# Reading the interface of a minibinder, change by change

The starting design is a 93-residue minibinder with two helices and four strands, modelled with its first strand lying along a strand of the target, a carboxypeptidase regulatory-like domain-containing protein from Burkholderiales.

Target: MAPNRRGIRGLAGAMLAAGLLLGSAAQAQSESALPTVQKSGAVEYLSGGIGLDESTAIKSASRHWPLSLVFSVQAAGKAEFASDVKLEIRDAKGAVVLETTASGPFLLAKLAPGSYSLRASLAGKTLDRKVQVKAGSSARVELVWPAGTNQGQS

Starting design: MKAKEMLEIMKEIVDELKSSGEKLNGRIELMPYRNGNGKIKLYFKIEANGKSIELRAVIKSREELKKFLEEFKKEFEEFKKYFDDAILQLEVV

Modelled complex:
Amino acid sequence: MAPNRRGIRGLAGAMLAAGLLLGSAAQAQSESALPTVQKSGAVEYLSGGIGLDESTAIKSASRHWPLSLVFSVQAAGKAEFASDVKLEIRDAKGAVVLETTASGPFLLAKLAPGSYSLRASLAGKTLDRKVQVKAGSSARVELVWPAGTNQGQS
Amino acid sequence: MKAKEMLEIMKEIVDELKSSGEKLNGRIELMPYRNGNGKIKLYFKIEANGKSIELRAVIKSREELKKFLEEFKKEFEEFKKYFDDAILQLEVV
Repeated sequence: MAPNRRGIRGLAGAMLAAGLLLGSAAQAQSESALPTVQKSGAVEYLSGGIGLDESTAIKSASRHWPLSLVFSVQAAGKAEFASDVKLEIRDAKGAVVLETTASGPFLLAKLAPGSYSLRASLAGKTLDRKVQVKAGSSARVELVWPAGTNQGQS
Repeated sequence: MKAKEMLEIMKEIVDELKSSGEKLNGRIELMPYRNGNGKIKLYFKIEANGKSIELRAVIKSREELKKFLEEFKKEFEEFKKYFDDAILQLEVV
């Protein structure tokens, strides 16, 4: 059954506003802004960055991660952040060490020092990059798809 | 949800804040982004008093995005009256 638009929305708005007002006594809920660290085999990684709190946390943490990736699509002005990028990282022997779909425009990966190949796909278009990971430093790679990659929206 | 539905919810929240008369310490943010299918999505968050409301909507075109942003900014002006520290965070191309 379709909900009654006026009645249900009025109640929903009231409940949402009441939730905001009632928070005064509770206090500082610690919201962990850094996305949950996940594993692919032995490689720890995280992805996210939709929303200011999460993107700020990832940017702040990135200096302590060996690899930091940012995904975007070139547009007529500034590039647009992209999510749901399919990422594959291979080591120097060609073995896949990370395979995941990035849940936001940022991804951090804890890779051992060495040479790696990145393959990232968005909307059927693939970008390839090589990166060196050095002990004690962070490699930053920006992956930018050409304009029109996600055609079908204007 | 649809962008129109998101705006309707925002208007209802503003109306409730008008009724209460209380000022909140918090922030409002809006972030457009592209998903894996190339669609423009909107992320909206109100955070106040240790609580948050998060909404996500789909935008069908840049024309709809422009219209949405014009309406959103009007609602934001009303929101500002009820927040001690309101920040509009837009990241659009």

Target residues are labelled as such throughout; all others belong to the binder. Arg34 pairs its backbone with target Phe81 and Ser83, while Met31, Tyr33 and Tyr43 gather around target Ile50. Arg27 and Lys45 form salt bridges with target Asp53, as Arg34 and Arg62 do with target Glu80. Helix 1 and parts of strands 2 and 3 meet the target's N-terminal stretch.

All structures and binding outcomes here are computed, and none has been checked by measurement. Each design is compared with the working design, the best one so far.

## 1. E91I/V93A

Does E91I/V93A improve predicted binding to the target? Yes, and both changes enter the working design.

On strand 4, Glu91 only grazes target Phe81, whereas Ile91 rests against target Gly51, Leu52 and Phe81. At the C-terminus, the loosely placed Val93 becomes an alanine that contacts target Ala79 and Phe81 and makes a backbone hydrogen bond with the former. Isoleucine probably suits this nonpolar patch, and the smaller alanine may let the backbone approach, though their contributions cannot be separated.

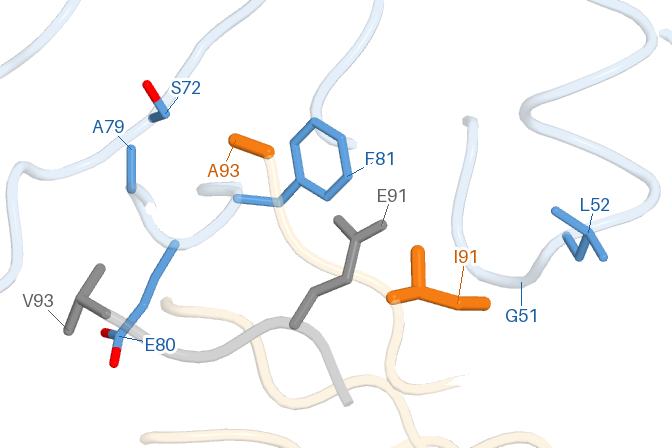
E91I/V93A near target Gly51, Leu52, Ala79 and Phe81, with old side chains gray, new ones orange and target residues blue. The close-ups each come from a single predicted structure, whose polar contacts are dashed; a bond that most other predictions lack is treated as absent in the text.

## 2. E12K/N35D/I53E

Is E12K/N35D/I53E predicted to bind better or worse than the working design? Better, so all three changes are carried forward.

Glu12 in helix 1 gives up a hydrogen bond to target Gly10, and Ile53 in strand 3 gives up contact with target Leu16 and Leu20. On strand 1, Asp35 lacks the backbone hydrogen bond that Asn35 makes to target Asn150. These losses do not explain a gain, but the binder shifts, and releasing the target's N-terminal stretch may allow a better fit.

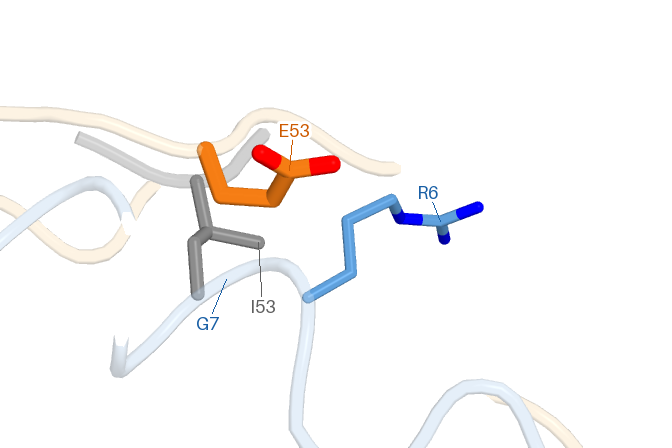
I53E with target Arg6 and Gly7, the old binder laid onto the new pose.

## 3. R62E/Q89I

Would R62E/Q89I outcompete the working design for the target? Plausibly not; they are predicted to be evenly matched, and the working design stays.

In helix 2, Glu62 replaces a salt bridge to target Glu80 with a like-charge pairing. On strand 4, Ile89 settles against target Leu52, which Gln89 hardly reaches. The added nonpolar contact may offset the repulsion, or the salt bridge may simply matter little.

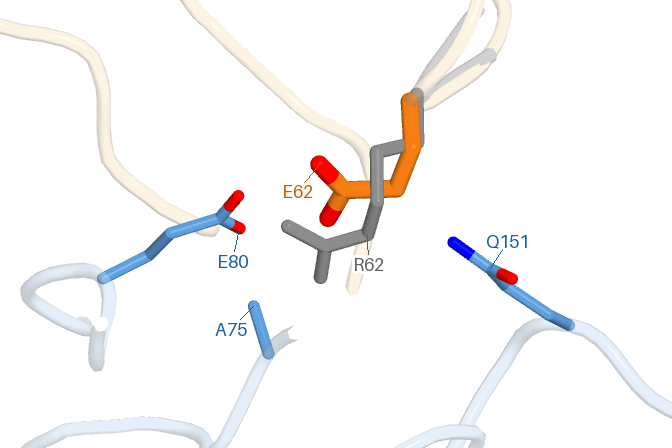
R62E beside target Ala75, Glu80 and Gln151.

## 4. E29L/K39N

Which better describes E29L/K39N as modelled: a stronger binder than the working design, or a weaker one? A much weaker one, and it is set aside.

Glu29 on strand 1 lies against target Leu52 and hydrogen-bonds to its backbone, while Lys39 on strand 2 only brushes target Asn150. The variant cannot be placed reliably, so its contacts are unknown. A leucine side chain cannot hydrogen-bond, which makes position 29 the likelier cause.

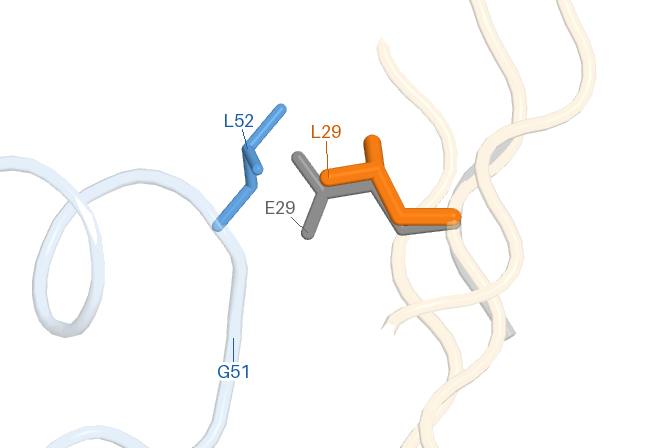
E29L laid onto the earlier pose, near target Gly51 and Leu52.

## 5. Y33S/S61Q

Does Y33S/S61Q raise predicted binding? It doesn't; it lowers it sharply, and neither change is kept.

Tyr33 on strand 1 spans target Ile50, Phe81 and Ser83, whereas the loop residue Ser61 has no lasting partner. No dependable pose emerges for the variant. Serine is far too small to cover the same surface as an aromatic ring, so lost packing at position 33 is the probable explanation.

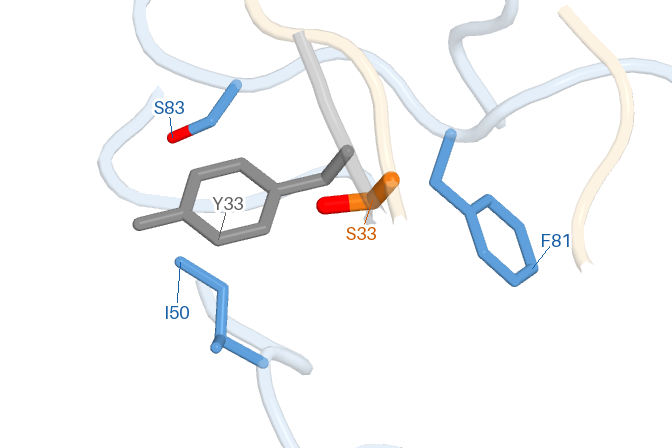
Y33S laid onto the earlier pose, beside target Ile50, Phe81 and Ser83.

## 6. L24S/E53S

Would you keep L24S/E53S or drop it? Either way; predicted binding hardly moves, so the working design stands.

Loop position 24 stays clear of the target. Ser53 gains a hydrogen bond to the backbone of target Leu21, but as the binder shifts, Arg27 loses its packing against target Leu52 and Ile91 leaves target Phe81. The gains and losses may cancel.

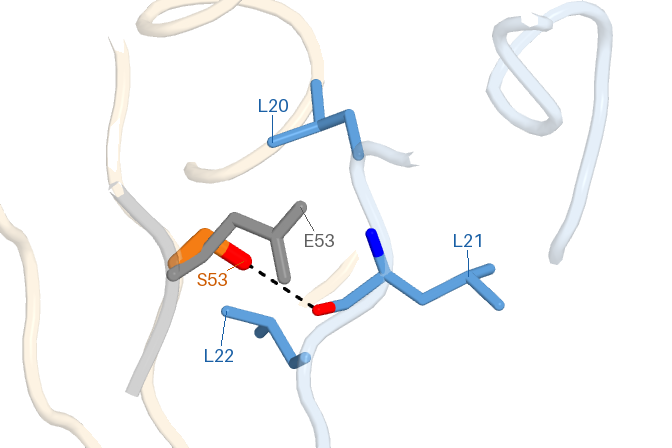
E53S near target Leu20, Leu21 and Leu22.

## 7. M31A/G50I

Does M31A/G50I improve predicted binding? No, it makes it far worse, and the design is dropped.

Met31 on strand 1 reaches both target Ile50 and target Phe81, while Ala31 only skims the former. The binder's own position 50, in a loop, has no stable contact before or after. Shortening methionine probably leaves a gap in the hydrophobic interface, although replacing a loop glycine could also strain the fold.

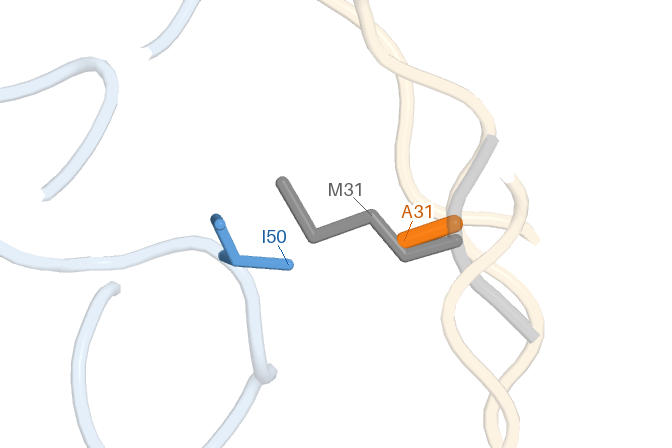
M31A beside target Ile50.

## 8. E29K/I46F

Is E29K/I46F expected to bind better or worse than the working design? Far worse, so it goes no further.

Ile46 on strand 2 has no regular target contact in the working design, and the variant yields no trustworthy pose. Lysine might seem a good match for nearby target Asp53, but it cannot accept a hydrogen bond from the backbone of target Leu52 as Glu29 can. Together with design 4, this suggests that the bond outweighs the charge mismatch, though the bulkier Phe46 may contribute.

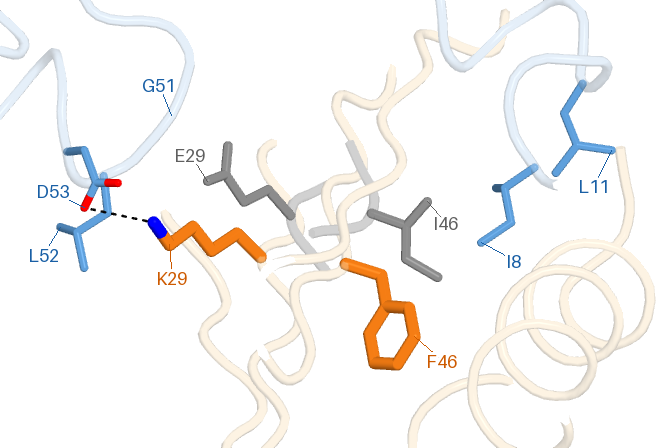
E29K/I46F with target Ile8, Leu11, Leu52 and Asp53.

## 9. E16R/A48P

Would E16R/A48P outcompete the working design? No, it is predicted to lose and is not retained.

Neither position 16 in helix 1 nor position 48 in strand 2 holds the target, before or after, so direct contacts do not explain the result. Proline lacks a backbone amide hydrogen and may distort the strand, which could account for the binder's altered placement.

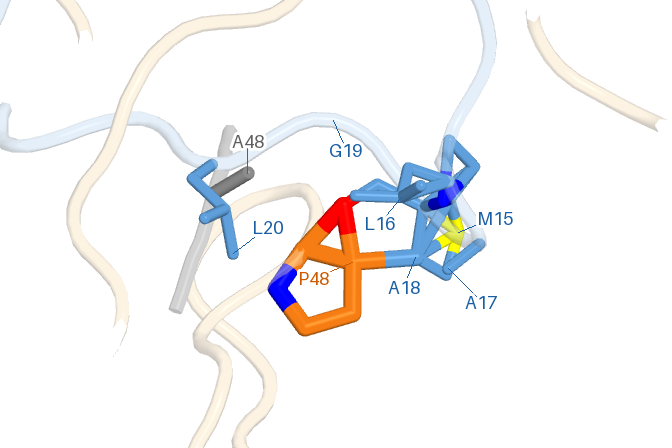
A48P with the target stretch from Met15 to Leu20.

## 10. I13V/E29K/R34Q

Is I13V/E29K/R34Q modelled as a stronger binder than the working design, or a weaker one? A far weaker one, and it is discarded.

Lys29 forms a salt bridge with target Asp53 but lacks the hydrogen bond to target Leu52. Gln34 preserves the strand pairing, yet trades the salt bridge to target Glu80 for a hydrogen bond and loses contact with target Val73 and Ala82. Position 13 in helix 1 stays off the interface. Either strand 1 change could be responsible, and the new salt bridge evidently does not compensate.

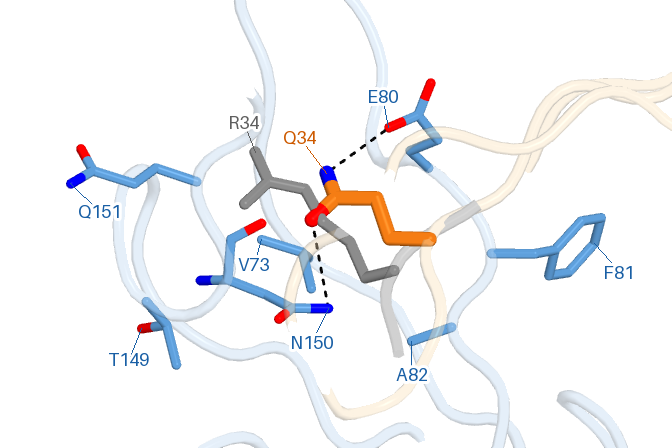
R34Q among target Val73, Glu80, Phe81, Ala82 and Asn150.

## 11. G36A/E53Y

Does G36A/E53Y raise computed binding? It doesn't; it lowers it, and the working design is unchanged.

Gly36, in the loop after strand 1, makes backbone hydrogen bonds with target Ser83, Asp84 and Ala123. Ala36 merely leans on target Asp84, and Tyr53, like Glu53, finds no steady partner. Glycine probably permits a close approach or backbone shape that even a methyl group hinders.

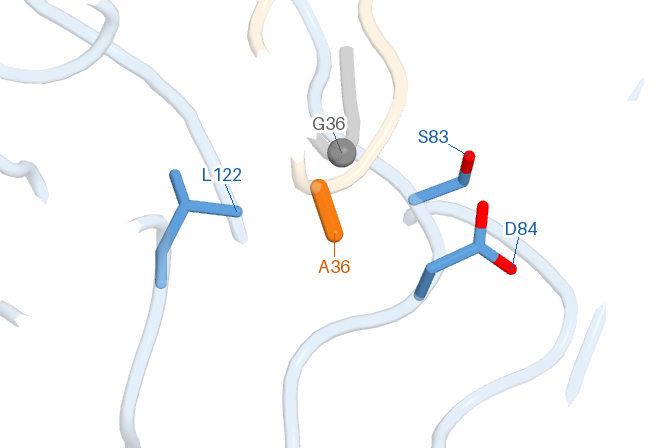
G36A near target Ser83, Asp84 and Leu122.

## 12. Y33V/K51F/E53N/V92Y

Would you keep Y33V/K51F/E53N/V92Y or drop it? Drop it; predicted binding suffers.

Val33 touches target Phe81, Ala82 and Ser83 but misses target Ile50, which tyrosine reaches. Gly36 also loses its bonds to target Ser83 and Ala123. Tyr92 meets target Lys78 just as Val92 does, while Phe51 and Asn53 on strand 3 add little. The shorter reach at position 33 is a plausible cause, in keeping with design 5.

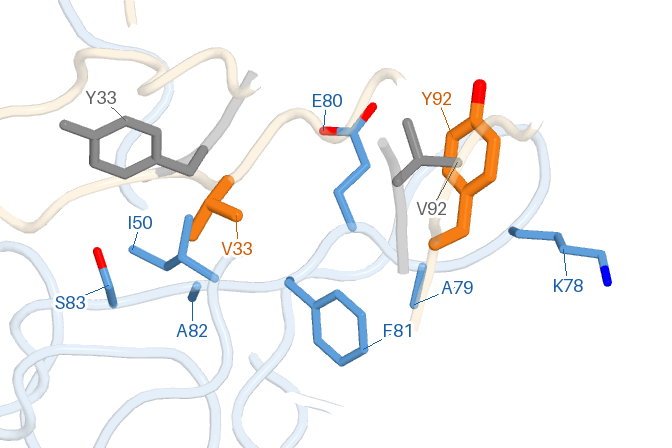
Y33V/V92Y with target Ile50, Lys78, Phe81 and Ser83.

## 13. D15E/F68Y/D84P/I87E

Does D15E/F68Y/D84P/I87E improve predicted binding? Yes, and all four changes join the working design.

They lie in helix 1, helix 2, a loop and strand 4, respectively, and none has a lasting target contact before or after. The binder shifts, parting Gly36 from target Ser83 and Ile91 from target Phe81, so the contacts do not explain the gain. An effect on the fold, such as Pro84 stiffening its loop, is possible.

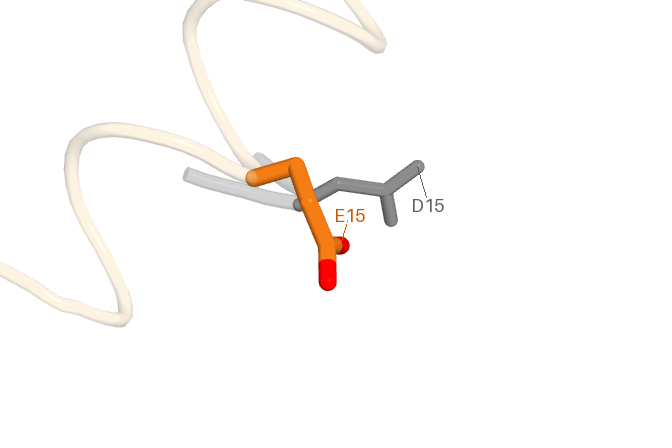
D15E, with no target residue close enough to be drawn.

## 14. I59A/R62E/A93V

Does I59A/R62E/A93V leave predicted binding better or worse? Worse, and the changes are left behind.

Glu62 again faces target Glu80 with a like charge. Val93 moves to target Leu52, abandoning the contacts of Ala93 with target Ala79 and Phe81. On strand 3, Ala59 gains only a glancing contact with target Leu11. Since design 3 tolerates R62E, suspicion falls on the larger residue at 93, though Ile89 is absent here and cannot offset the charge reversal.

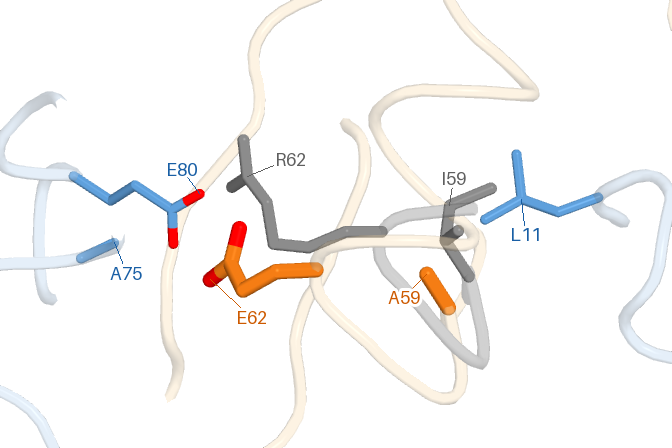
I59A/R62E with target Leu11, Ala75 and Glu80.

## 15. G38R/K45E/L65M

Would G38R/K45E/L65M outcompete the working design? No, it is predicted to lose by a wide margin and is set aside.

On strand 2, Lys45 forms a salt bridge with target Asp53, and Gly38 sits at the edge of target Ala123 and Asn150. Leu65 in helix 2 is off the interface. The variant has no reliable pose, so the cause is uncertain: Glu45 could repel target Asp53, and Arg38 could crowd a tight space.

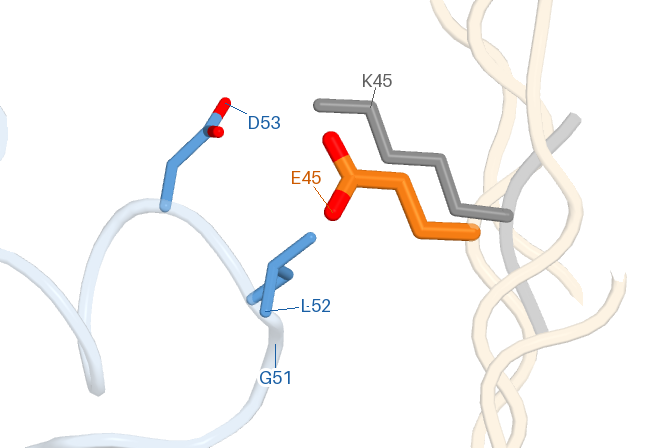
K45E laid onto the earlier pose, near target Gly51, Leu52 and Asp53.

## 16. E63D/I91V/A93E

Which better describes E63D/I91V/A93E: a stronger predicted binder than the working design, or a weaker one? A weaker one, so it is not adopted.

Val91 loses the hold that Ile91 has on target Gly51 and Leu52. Glu93 hydrogen-bonds to the backbone of target Leu52 but leaves target Ala79 and Phe81. In helix 2, position 63 loses only a faint contact with target Ser154. Undoing the nonpolar packing from design 1 probably explains the decline.

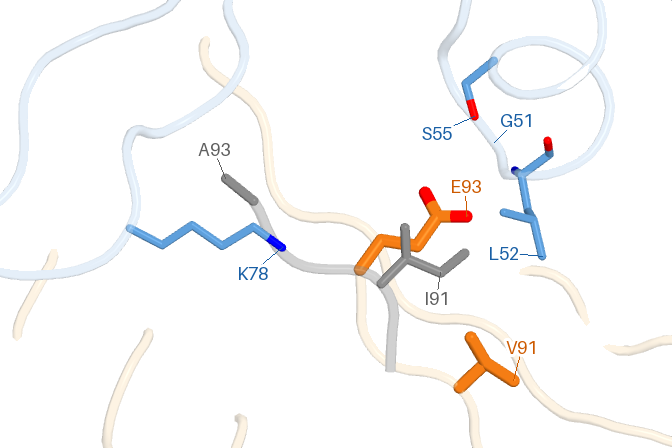
I91V/A93E near target Gly51, Leu52, Ser55 and Lys78.

## 17. R62E/Q89E/A93V

Does R62E/Q89E/A93V raise predicted binding? It doesn't; it lowers it, and the working design stays.

Glu62 forfeits the salt bridge to target Glu80, Glu89 loses the contact Gln89 now has with target Leu52, and Val93 scarcely reaches target Leu52 and Phe81. As in design 14, reversing the charge while loosening the C-terminal packing seems costly, but no single change is isolated.

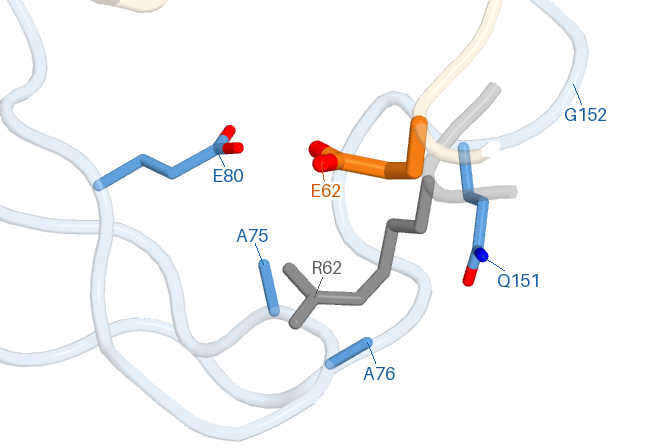
R62E with target Ala75, Ala76, Glu80 and Gln151.

## What this target wants from a binder

The best design overall is design 13, predicted to bind far better than the start, with a confidently modelled interface. It carries E12K/D15E/N35D/I53E/F68Y/D84P/I87E/E91I/V93A.

Final design: MKAKEMLEIMKKIVEELKSSGEKLNGRIELMPYRDGNGKIKLYFKIEANGKSEELRAVIKSREELKKYLEEFKKEFEEFKKYFPDAELQLIVA

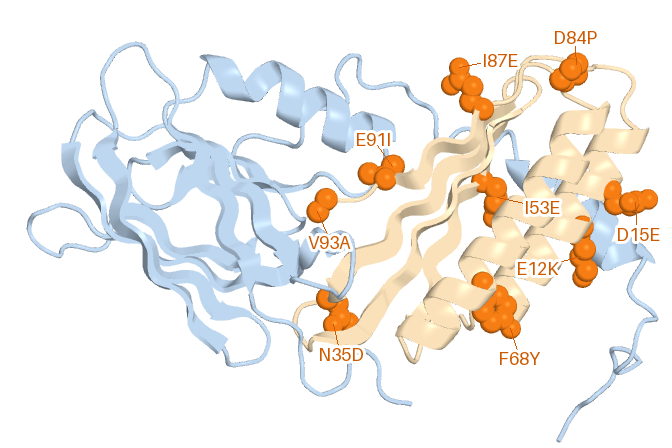
The final complex, with the target pale blue, the binder pale orange and side chains that differ from the start as orange spheres.

Every design combines changes, so preferences at single positions are inferences. The predictions favor an interface built on strand 1. Arg34 pairs with the backbone of target Phe81 and Ser83 and bridges to target Glu80, while the large side chains of Met31 and Tyr33 cover target Ile50 and Phe81. On either side, they favor a hydrogen-bond acceptor at 29, as glutamate provides for target Leu52, and glycine at 36.

Around that center, the predictions favor positive residues facing the target's acids: Lys45, alongside Arg27, at target Asp53 and, less certainly, Arg62 at target Glu80. At the C-terminus they favor nonpolar isoleucine at 91 and small alanine at 93. Contacts with the target's N-terminal stretch appear dispensable.

The predictions argue against shrinking residues 31, 33 or 91, enlarging 36 or 93, making 45 acidic, or putting proline in strand 2. They also argue against replacing Glu29 merely because it sits near a like charge, since every design that replaces it is predicted to bind far worse.